The surface this antibody Fv covers, on the endonuclease domain of the porcine circovirus 1 replication-associated protein, is a stretch of strands bordered by helices and loops, with aromatic, polar and charged side chains on display.

Target sequence: PQPHKRWVFTLNNPSEEEKNKIRELPISLFDYFVCGEEGLEEGRTPHLQGFANFAKKQTFNKVKWYFGARCHIEKAKGTDQQNKEYCSKEGHILIECGAP

Starting design: VH: QVQLVQSGAEVKKPGSSVKVSCKASGGRFKFLNLHWVRQAPGQGLEWMGGIVVIFGDIDYNQRFKGRVTITADESTSTAYMELSSLRSEDTAVYYCARAPDPYISFTYFEYWGQGTLVTVSS VL: DIVMTQTPLSLSVTPGQPASISCRSSQSLLYNDLYNYLHWYLQKPGQSPQLLIYFASNRFSGVPDRFSGSGSGTDFTLKISRVEAEDVGVYYCMQSVSSPPTFGQGTKLEIK

A model of the two together, with the target as the first chain:
């Protein structure tokens, strides 16, 4: 229940509605935010891979509310730059704002 | 397209260590989520641990009580699993496997290496 | 650790006939009331395991559509609508909702 500033999430088999919810998040929520689309090649599981450094600490439940109830979320490890690299590794960026 | 090629079979004495390698090709090694799973002769599968290479984030199955060490070498695109204080019940085929998820929990293994037989006998 | 129990442990099937394998878990595998972290693998004789089904019902690339998965919570089923000779091997379910991931004991499928 402790609020934290930096979170990662994964959303498997995302719908267009779920992607739009993420695209539409206010950019002012974040110091840095990146979400990549991955698994788009034939034979792989489509998924979103995201990292958020929120402007203010957020609780687990609030992060779930922002990104969607179906997301798996965890407290982030690594630097903002490492997470930028990880979330953008397949080159298909759904959204990116702020600076790492 | 990702291929995982493991080191060859080994015969070891009880009390020694073995280090199995898993060379990844056809992908970007630092972004891999790699896991180790073993299978004793005629038995089922047992997860040993995994690593998300870019973070150096490692999760171990506590059943092994710290006998397992997982490492990765980006310069050679090779992951390693070392099992120490070997016992006869450690005789098994050891597999490396790749998962799509960035974190060790909440994963499934989409590609597997060919396996490495480790035989522990006195 | 979450215990995964498969039934039957052995199955002998006439080619062209259906087969069904059950997997039950000691705890719910449903994450956030949406995803079941239950996956199915086939290990053909002398080979490494290969992924068949992920998240209970999604077929992995290259897996024939005669394979299907279903279930939720603690009770899951893998079905093969028409068994072929190439389907022989040992089938494993695996949970990944919590660490450590754990496997069922396996179901050996043979052609009779």

Every structure here is predicted, and every outcome is inferred from those models without any measurement. Numbering runs sequentially along each chain. Binder residues are marked heavy-chain or light-chain; all others are the target's.

Does heavy-chain R28I compromise binding relative to the starting design? No, it is predicted to match it, and the start remains the running best. In CDR-H1, arginine hydrogen-bonds to the backbone of target Lys89, which isoleucine only grazes in a shifted pose. That bond appears dispensable.

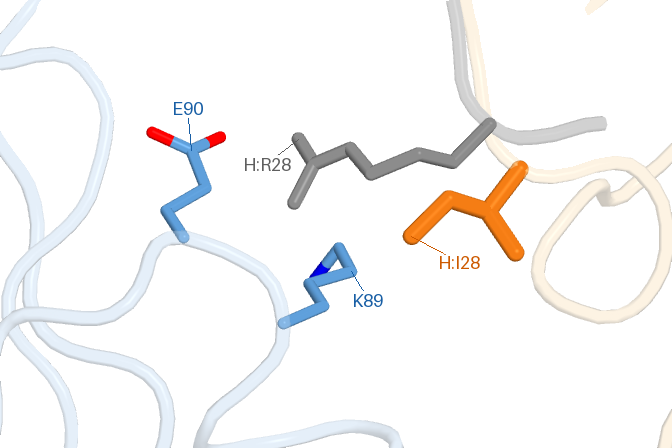
Heavy-chain R28I beside target Lys89 and Glu90, with the old side chain gray, the new one orange and target residues blue. Each close-up shows one of several predicted models, with close polar atoms joined by dashes; the text goes by what most predictions agree on, which may be fewer bonds.

What does heavy-chain Y103F+F106H do to affinity? It raises predicted affinity, giving a new running best. In CDR-H3, the new phenylalanine keeps tyrosine's contacts with target Val8 and Glu74 and adds His72. Heavy-chain His106 trades the old ring's His72 contact for a hydrogen bond to Glu74. A donor plausibly suits that carboxylate, but the pose shifts and neither substitution is isolated.

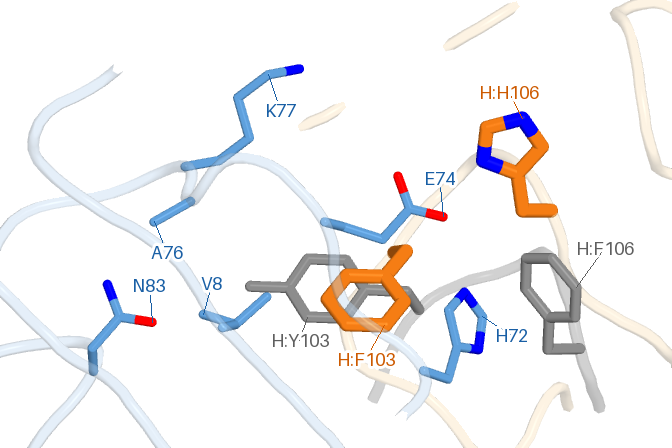
Heavy-chain Y103F+F106H near target Val8, His72 and Glu74.

Would the heavy-chain F103H mutant outcompete the running best? Plausibly not; the predictions are evenly matched, so phenylalanine stays. As the pose shifts, histidine leaves target His72 and Glu74 to hydrogen-bond with Gln49 and Asn83. Heavy-chain His106 loses its Glu74 bond, perhaps cancelling the gain.

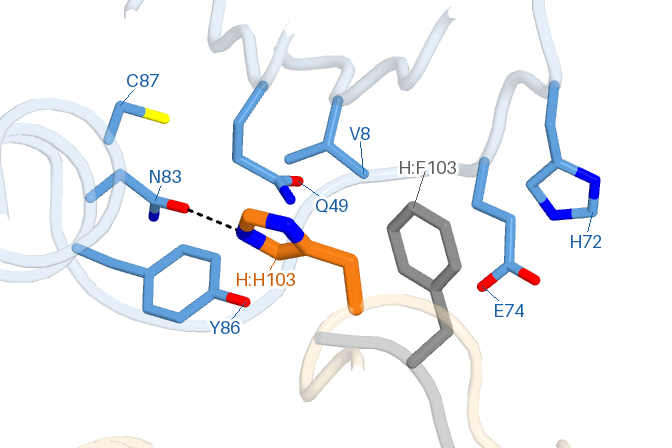
Heavy-chain F103H among target Val8, Gln49, His72, Glu74 and Asn83.

Can anyone say whether heavy-chain D101F improves affinity? Yes, computed affinity improves, and the substitution is kept. This CDR-H3 aspartate hardly reaches the target, whereas phenylalanine rests against Thr10 and His72. Either the added packing or the removal of a poorly partnered charge could be responsible.

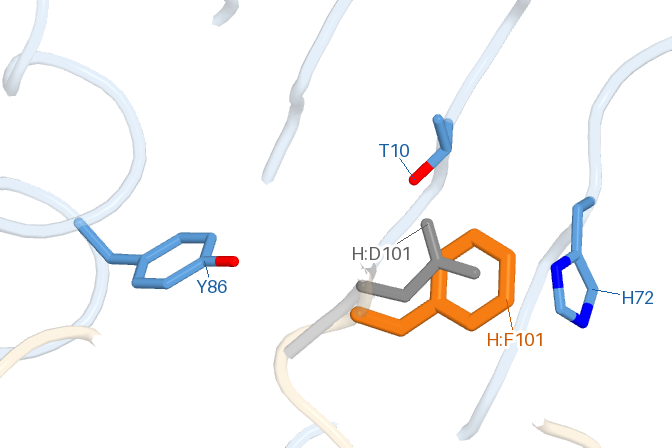
Heavy-chain D101F beside target Thr10, His72 and Tyr86.

Does heavy-chain F103H compromise binding on this background? No, it is a predicted improvement and is carried forward. Histidine gives up target Val8 but now stays against His72 and Glu74, hydrogen-bonding to His72, while heavy-chain Asn33 and Ile54 gain contacts with Tyr86. The substitution's value apparently depends on its neighbours.

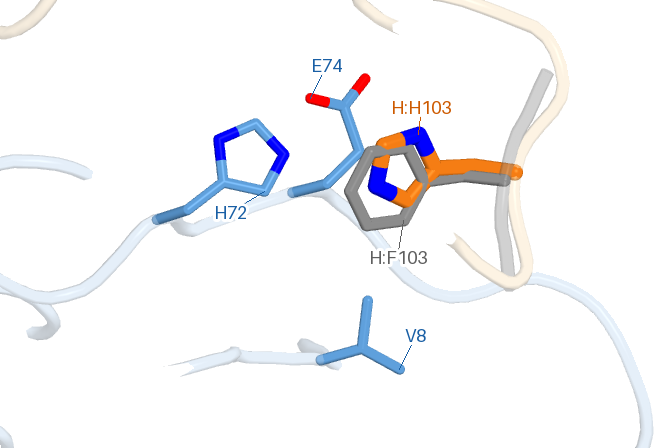
Heavy-chain F103H beside target Val8, His72 and Glu74.

What does heavy-chain F101G do to affinity? It leaves modelled affinity about the same and is not adopted. The ring's contacts with target Thr10 and His72 vanish, but glycine's backbone hydrogen-bonds to Tyr86. This suggests that the earlier gain owes something to removing aspartate.

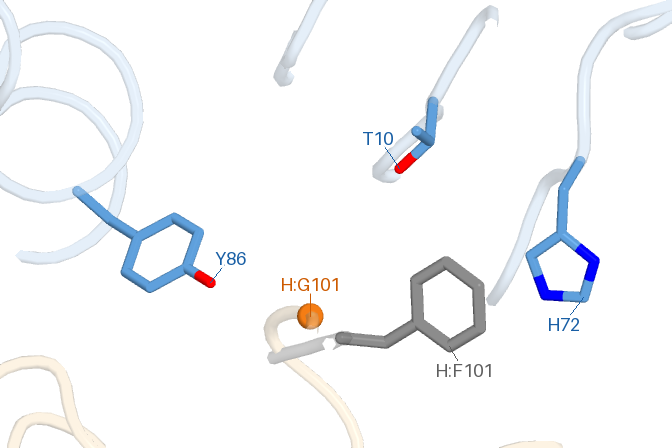
Heavy-chain F101G near target Thr10, His72 and Tyr86.

Would light-chain N32D outcompete the running best? Plausibly not; they are predicted to be level, so asparagine stays. This CDR-L1 position keeps its contact with target Phe60 and gains a salt bridge to Lys64. Losses elsewhere, including the bond from heavy-chain His103 to target His72, may offset it.

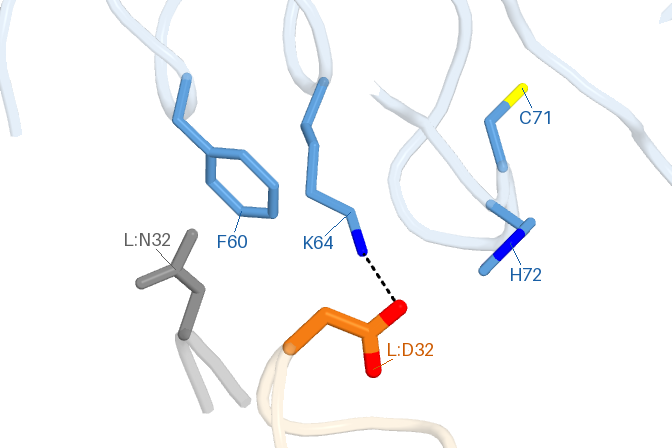
Light-chain N32D beside target Phe60 and Lys64.

Could you tell me whether heavy-chain F55M improves affinity? No, predicted affinity is steady, and the running best stands. In CDR-H2, methionine preserves the ring's contacts with target Lys77, Gly78 and Asn83, though not Gln82. A long, flexible hydrophobic side chain seems an adequate stand-in.

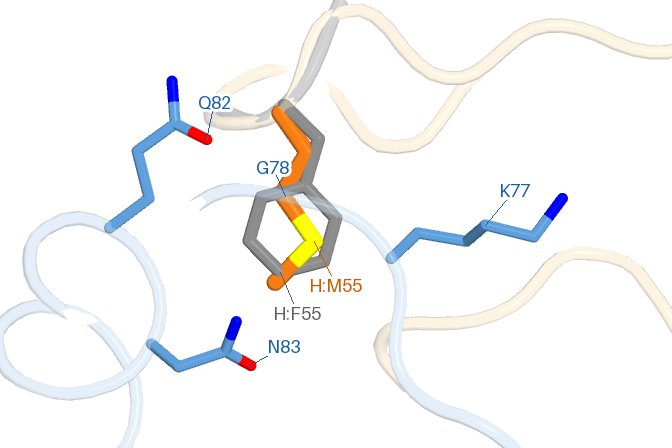
Heavy-chain F55M against target Lys77, Gly78, Gln82 and Asn83.

Does light-chain Y35K compromise binding? No, it matches the running best in the prediction, without replacing it. The CDR-L1 tyrosine bonds to the backbone of target Arg70 and leans on His72; lysine only brushes them. Heavy-chain His106 and light-chain Tyr31 pick up contact with target His72, possibly compensating.

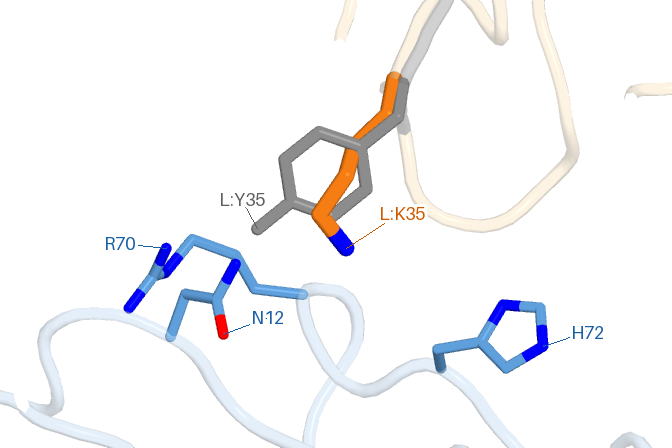
Light-chain Y35K near target Asn12, Arg70 and His72, with the old binder laid onto the new pose.

What does heavy-chain I54N do to affinity? It sharply reduces predicted affinity, so isoleucine stays. The backbone bond from this CDR-H2 position to target Gln82 survives, but packing against Gln82 and Tyr86 disappears, as do CDR-H1 contacts with Lys89. A polar amide is probably a poor replacement for nonpolar bulk against this helix.

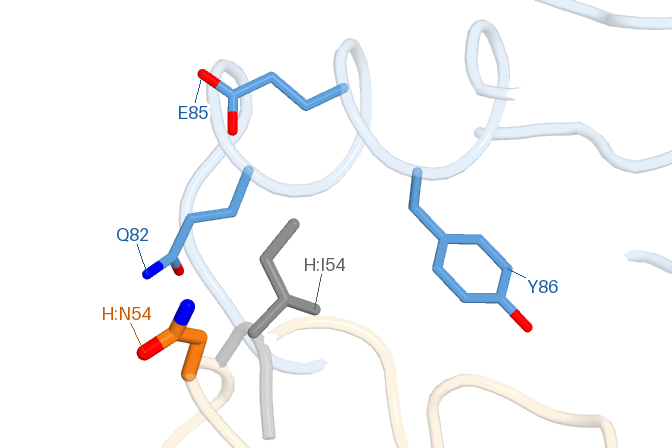
Heavy-chain I54N beside target Gln82, Glu85 and Tyr86.

Would heavy-chain D57E+F101L+H106Q outcompete the running best? No, it is expected to lose by a wide margin and is dropped. In CDR-H2, glutamate keeps the salt bridge to target Lys77. Leucine holds Thr10 but loses His72, and glutamine bonds to His72 instead of Glu74. Elsewhere, bonds to Gln82, Tyr86 and Lys89 go, and heavy-chain Arg98 approaches the like charge of target Arg44. These wider changes may explain the fall, but no single substitution can be blamed.

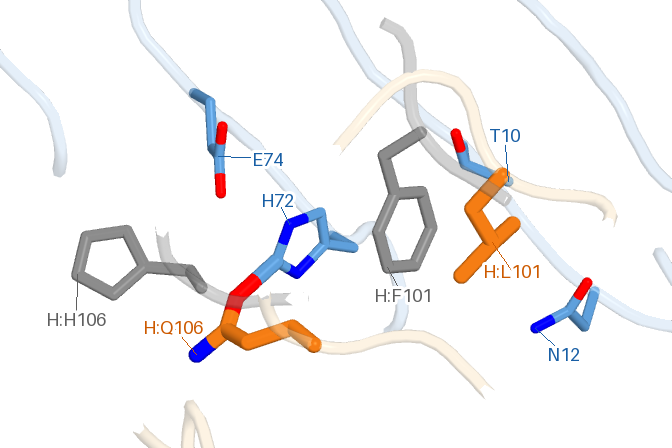
Heavy-chain F101L+H106Q near target Thr10, His72 and Glu74.

Can you say whether heavy-chain L32D+F101G with light-chain Y31D improves affinity? Yes, computed affinity improves, and all three are kept. Glycine again exchanges ring packing for a backbone bond to target Tyr86. Heavy-chain position 32, in CDR-H1, has no lasting contact before or after, and light-chain position 31, in CDR-L1, goes from skimming target Phe60 to skimming His72. Since glycine alone is neutral, one or both aspartates presumably contribute, though the contacts do not show how.

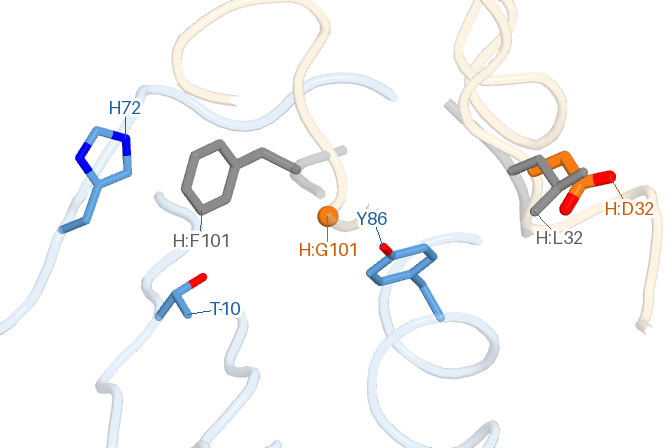
Heavy-chain L32D+F101G with target Thr10, His72 and Tyr86.

Does heavy-chain F55L+P102N+S105R compromise binding? Yes, severely in the prediction, and it is discarded. Leucine keeps target Lys77 but loses the ring's reach to Gln82, Asn83 and Tyr86. In CDR-H3, asparagine loses proline's Gln49 contact while touching Val8 and Tyr86, and arginine, like serine, scarcely meets Glu74. Lost helix coverage or lost proline rigidity could each matter.

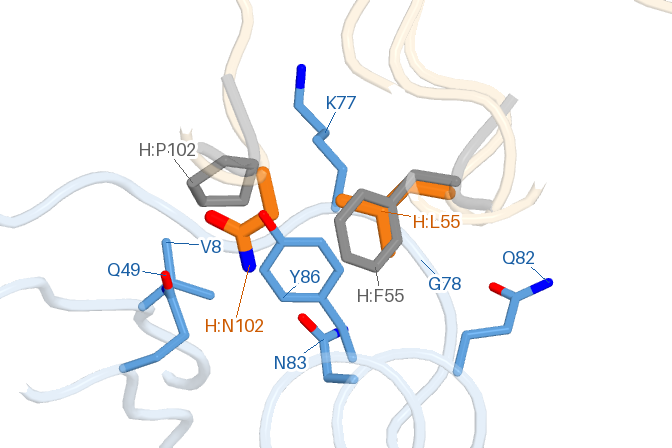
Heavy-chain F55L+P102N among target Gln49, Lys77, Gln82, Asn83 and Tyr86.

What does heavy-chain D57W+P102W+H106Y do to affinity? It greatly reduces predicted affinity, and the running best stands. The replaced residues supply the salt bridge to target Lys77, packing against Gln49 and Tyr86, and a bond to Glu74. The mutant cannot be placed reliably, so its contacts are unknown; crowding by three larger side chains is only a guess.

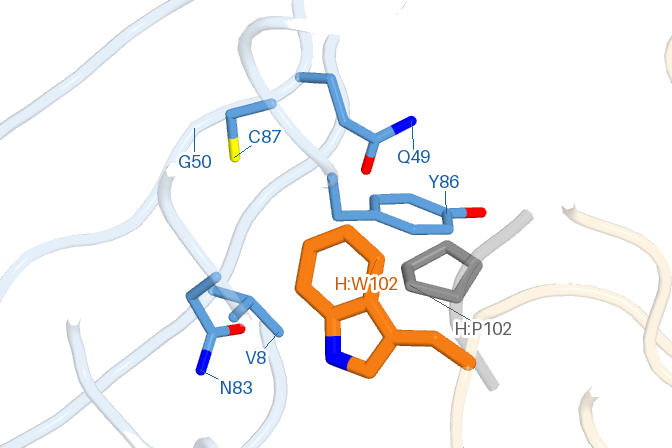
Heavy-chain P102W with target Val8, Gln49, Asn83 and Tyr86.

Would heavy-chain H103F+H106F with light-chain D31H outcompete the running best? Plausibly not; the models look evenly matched, and nothing is carried forward. Both phenylalanines lie against target His72 and Glu74, perhaps making up for the lost hydrogen bond to Glu74. The light-chain histidine, like the aspartate, only grazes His72.

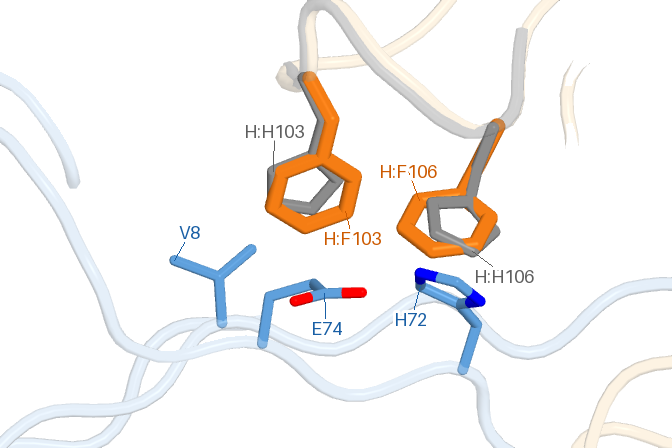
Heavy-chain H103F+H106F beside target Val8, His72 and Glu74.

Could someone tell me whether heavy-chain F31Y improves affinity? No, modelled affinity is steady, and phenylalanine stays. Either CDR-H1 ring sits against target Glu85, Tyr86 and Lys89, so the hydroxyl appears to add little.

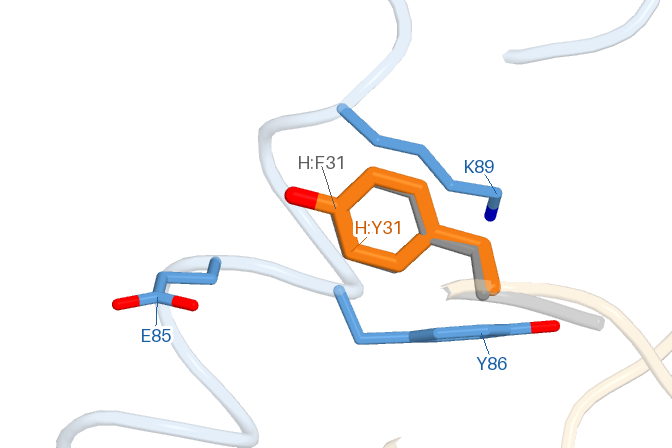
Heavy-chain F31Y against target Glu85, Tyr86 and Lys89.

Does heavy-chain H103F with light-chain N32D+L34G compromise binding? No, it is a slight predicted improvement and becomes the running best. Phenylalanine adds target His72 to its position's Val8 and Glu74 contacts, and aspartate swaps a Phe60 contact for a salt bridge to Lys64. Glycine gives up leucine's contacts with Arg70 and His72, while neighbouring light-chain Asp33 settles against Arg70. With hydrogen bonds lost elsewhere, the small gain can be credited only to the combination.

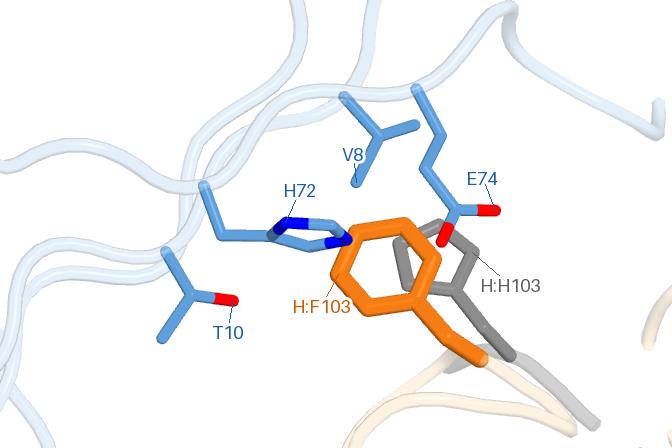
Heavy-chain H103F near target Val8, Thr10, His72 and Glu74.

That mutant is the overall best, predicted to bind far better than the start. It carries heavy-chain L32D+D101G+Y103F+F106H and light-chain Y31D+N32D+L34G.

Final design: VH: QVQLVQSGAEVKKPGSSVKVSCKASGGRFKFDNLHWVRQAPGQGLEWMGGIVVIFGDIDYNQRFKGRVTITADESTSTAYMELSSLRSEDTAVYYCARAPGPFISHTYFEYWGQGTLVTVSS VL: DIVMTQTPLSLSVTPGQPASISCRSSQSLLDDDGYNYLHWYLQKPGQSPQLLIYFASNRFSGVPDRFSGSGSGTDFTLKISRVEAEDVGVYYCMQSVSSPPTFGQGTKLEIK

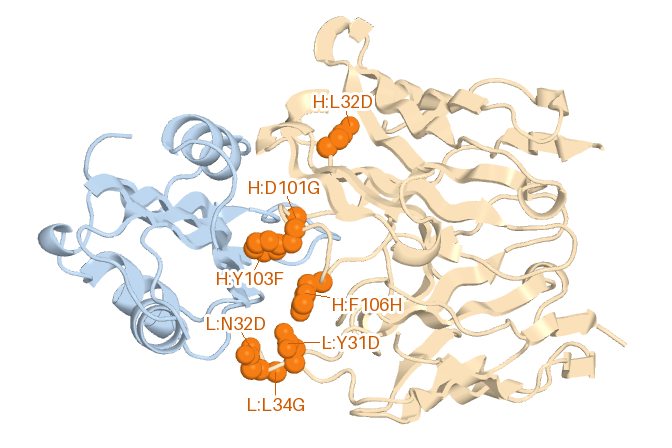
The whole final complex, target pale blue and binder pale orange, with side chains that differ from the start as orange spheres.

So what does this target want? Around its helix bearing Gln82 and Tyr86, the predictions favor nonpolar cover from the heavy chain: an aromatic ring at position 31, isoleucine at 54, phenylalanine or methionine at 55, and proline at 102. Over the strands bearing target Val8, His72 and Glu74, they favor phenylalanine or histidine at heavy-chain 103 and 106, depending on context, with glycine or phenylalanine in place of aspartate at heavy-chain 101.

At the rim, the favored design pairs heavy-chain Lys30 with target Glu85, heavy-chain Asp57 with target Lys77, and light-chain Asp32 with target Lys64, although that last bridge brings no predicted gain alone. Heavy-chain 28 and light-chain 35 tolerate the replacements tried. The predictions argue most directly against polar asparagine at heavy-chain 54. They also disfavor the combinations that disturb heavy-chain Asp57 or heavy-chain Pro102, though neither position is tested by itself.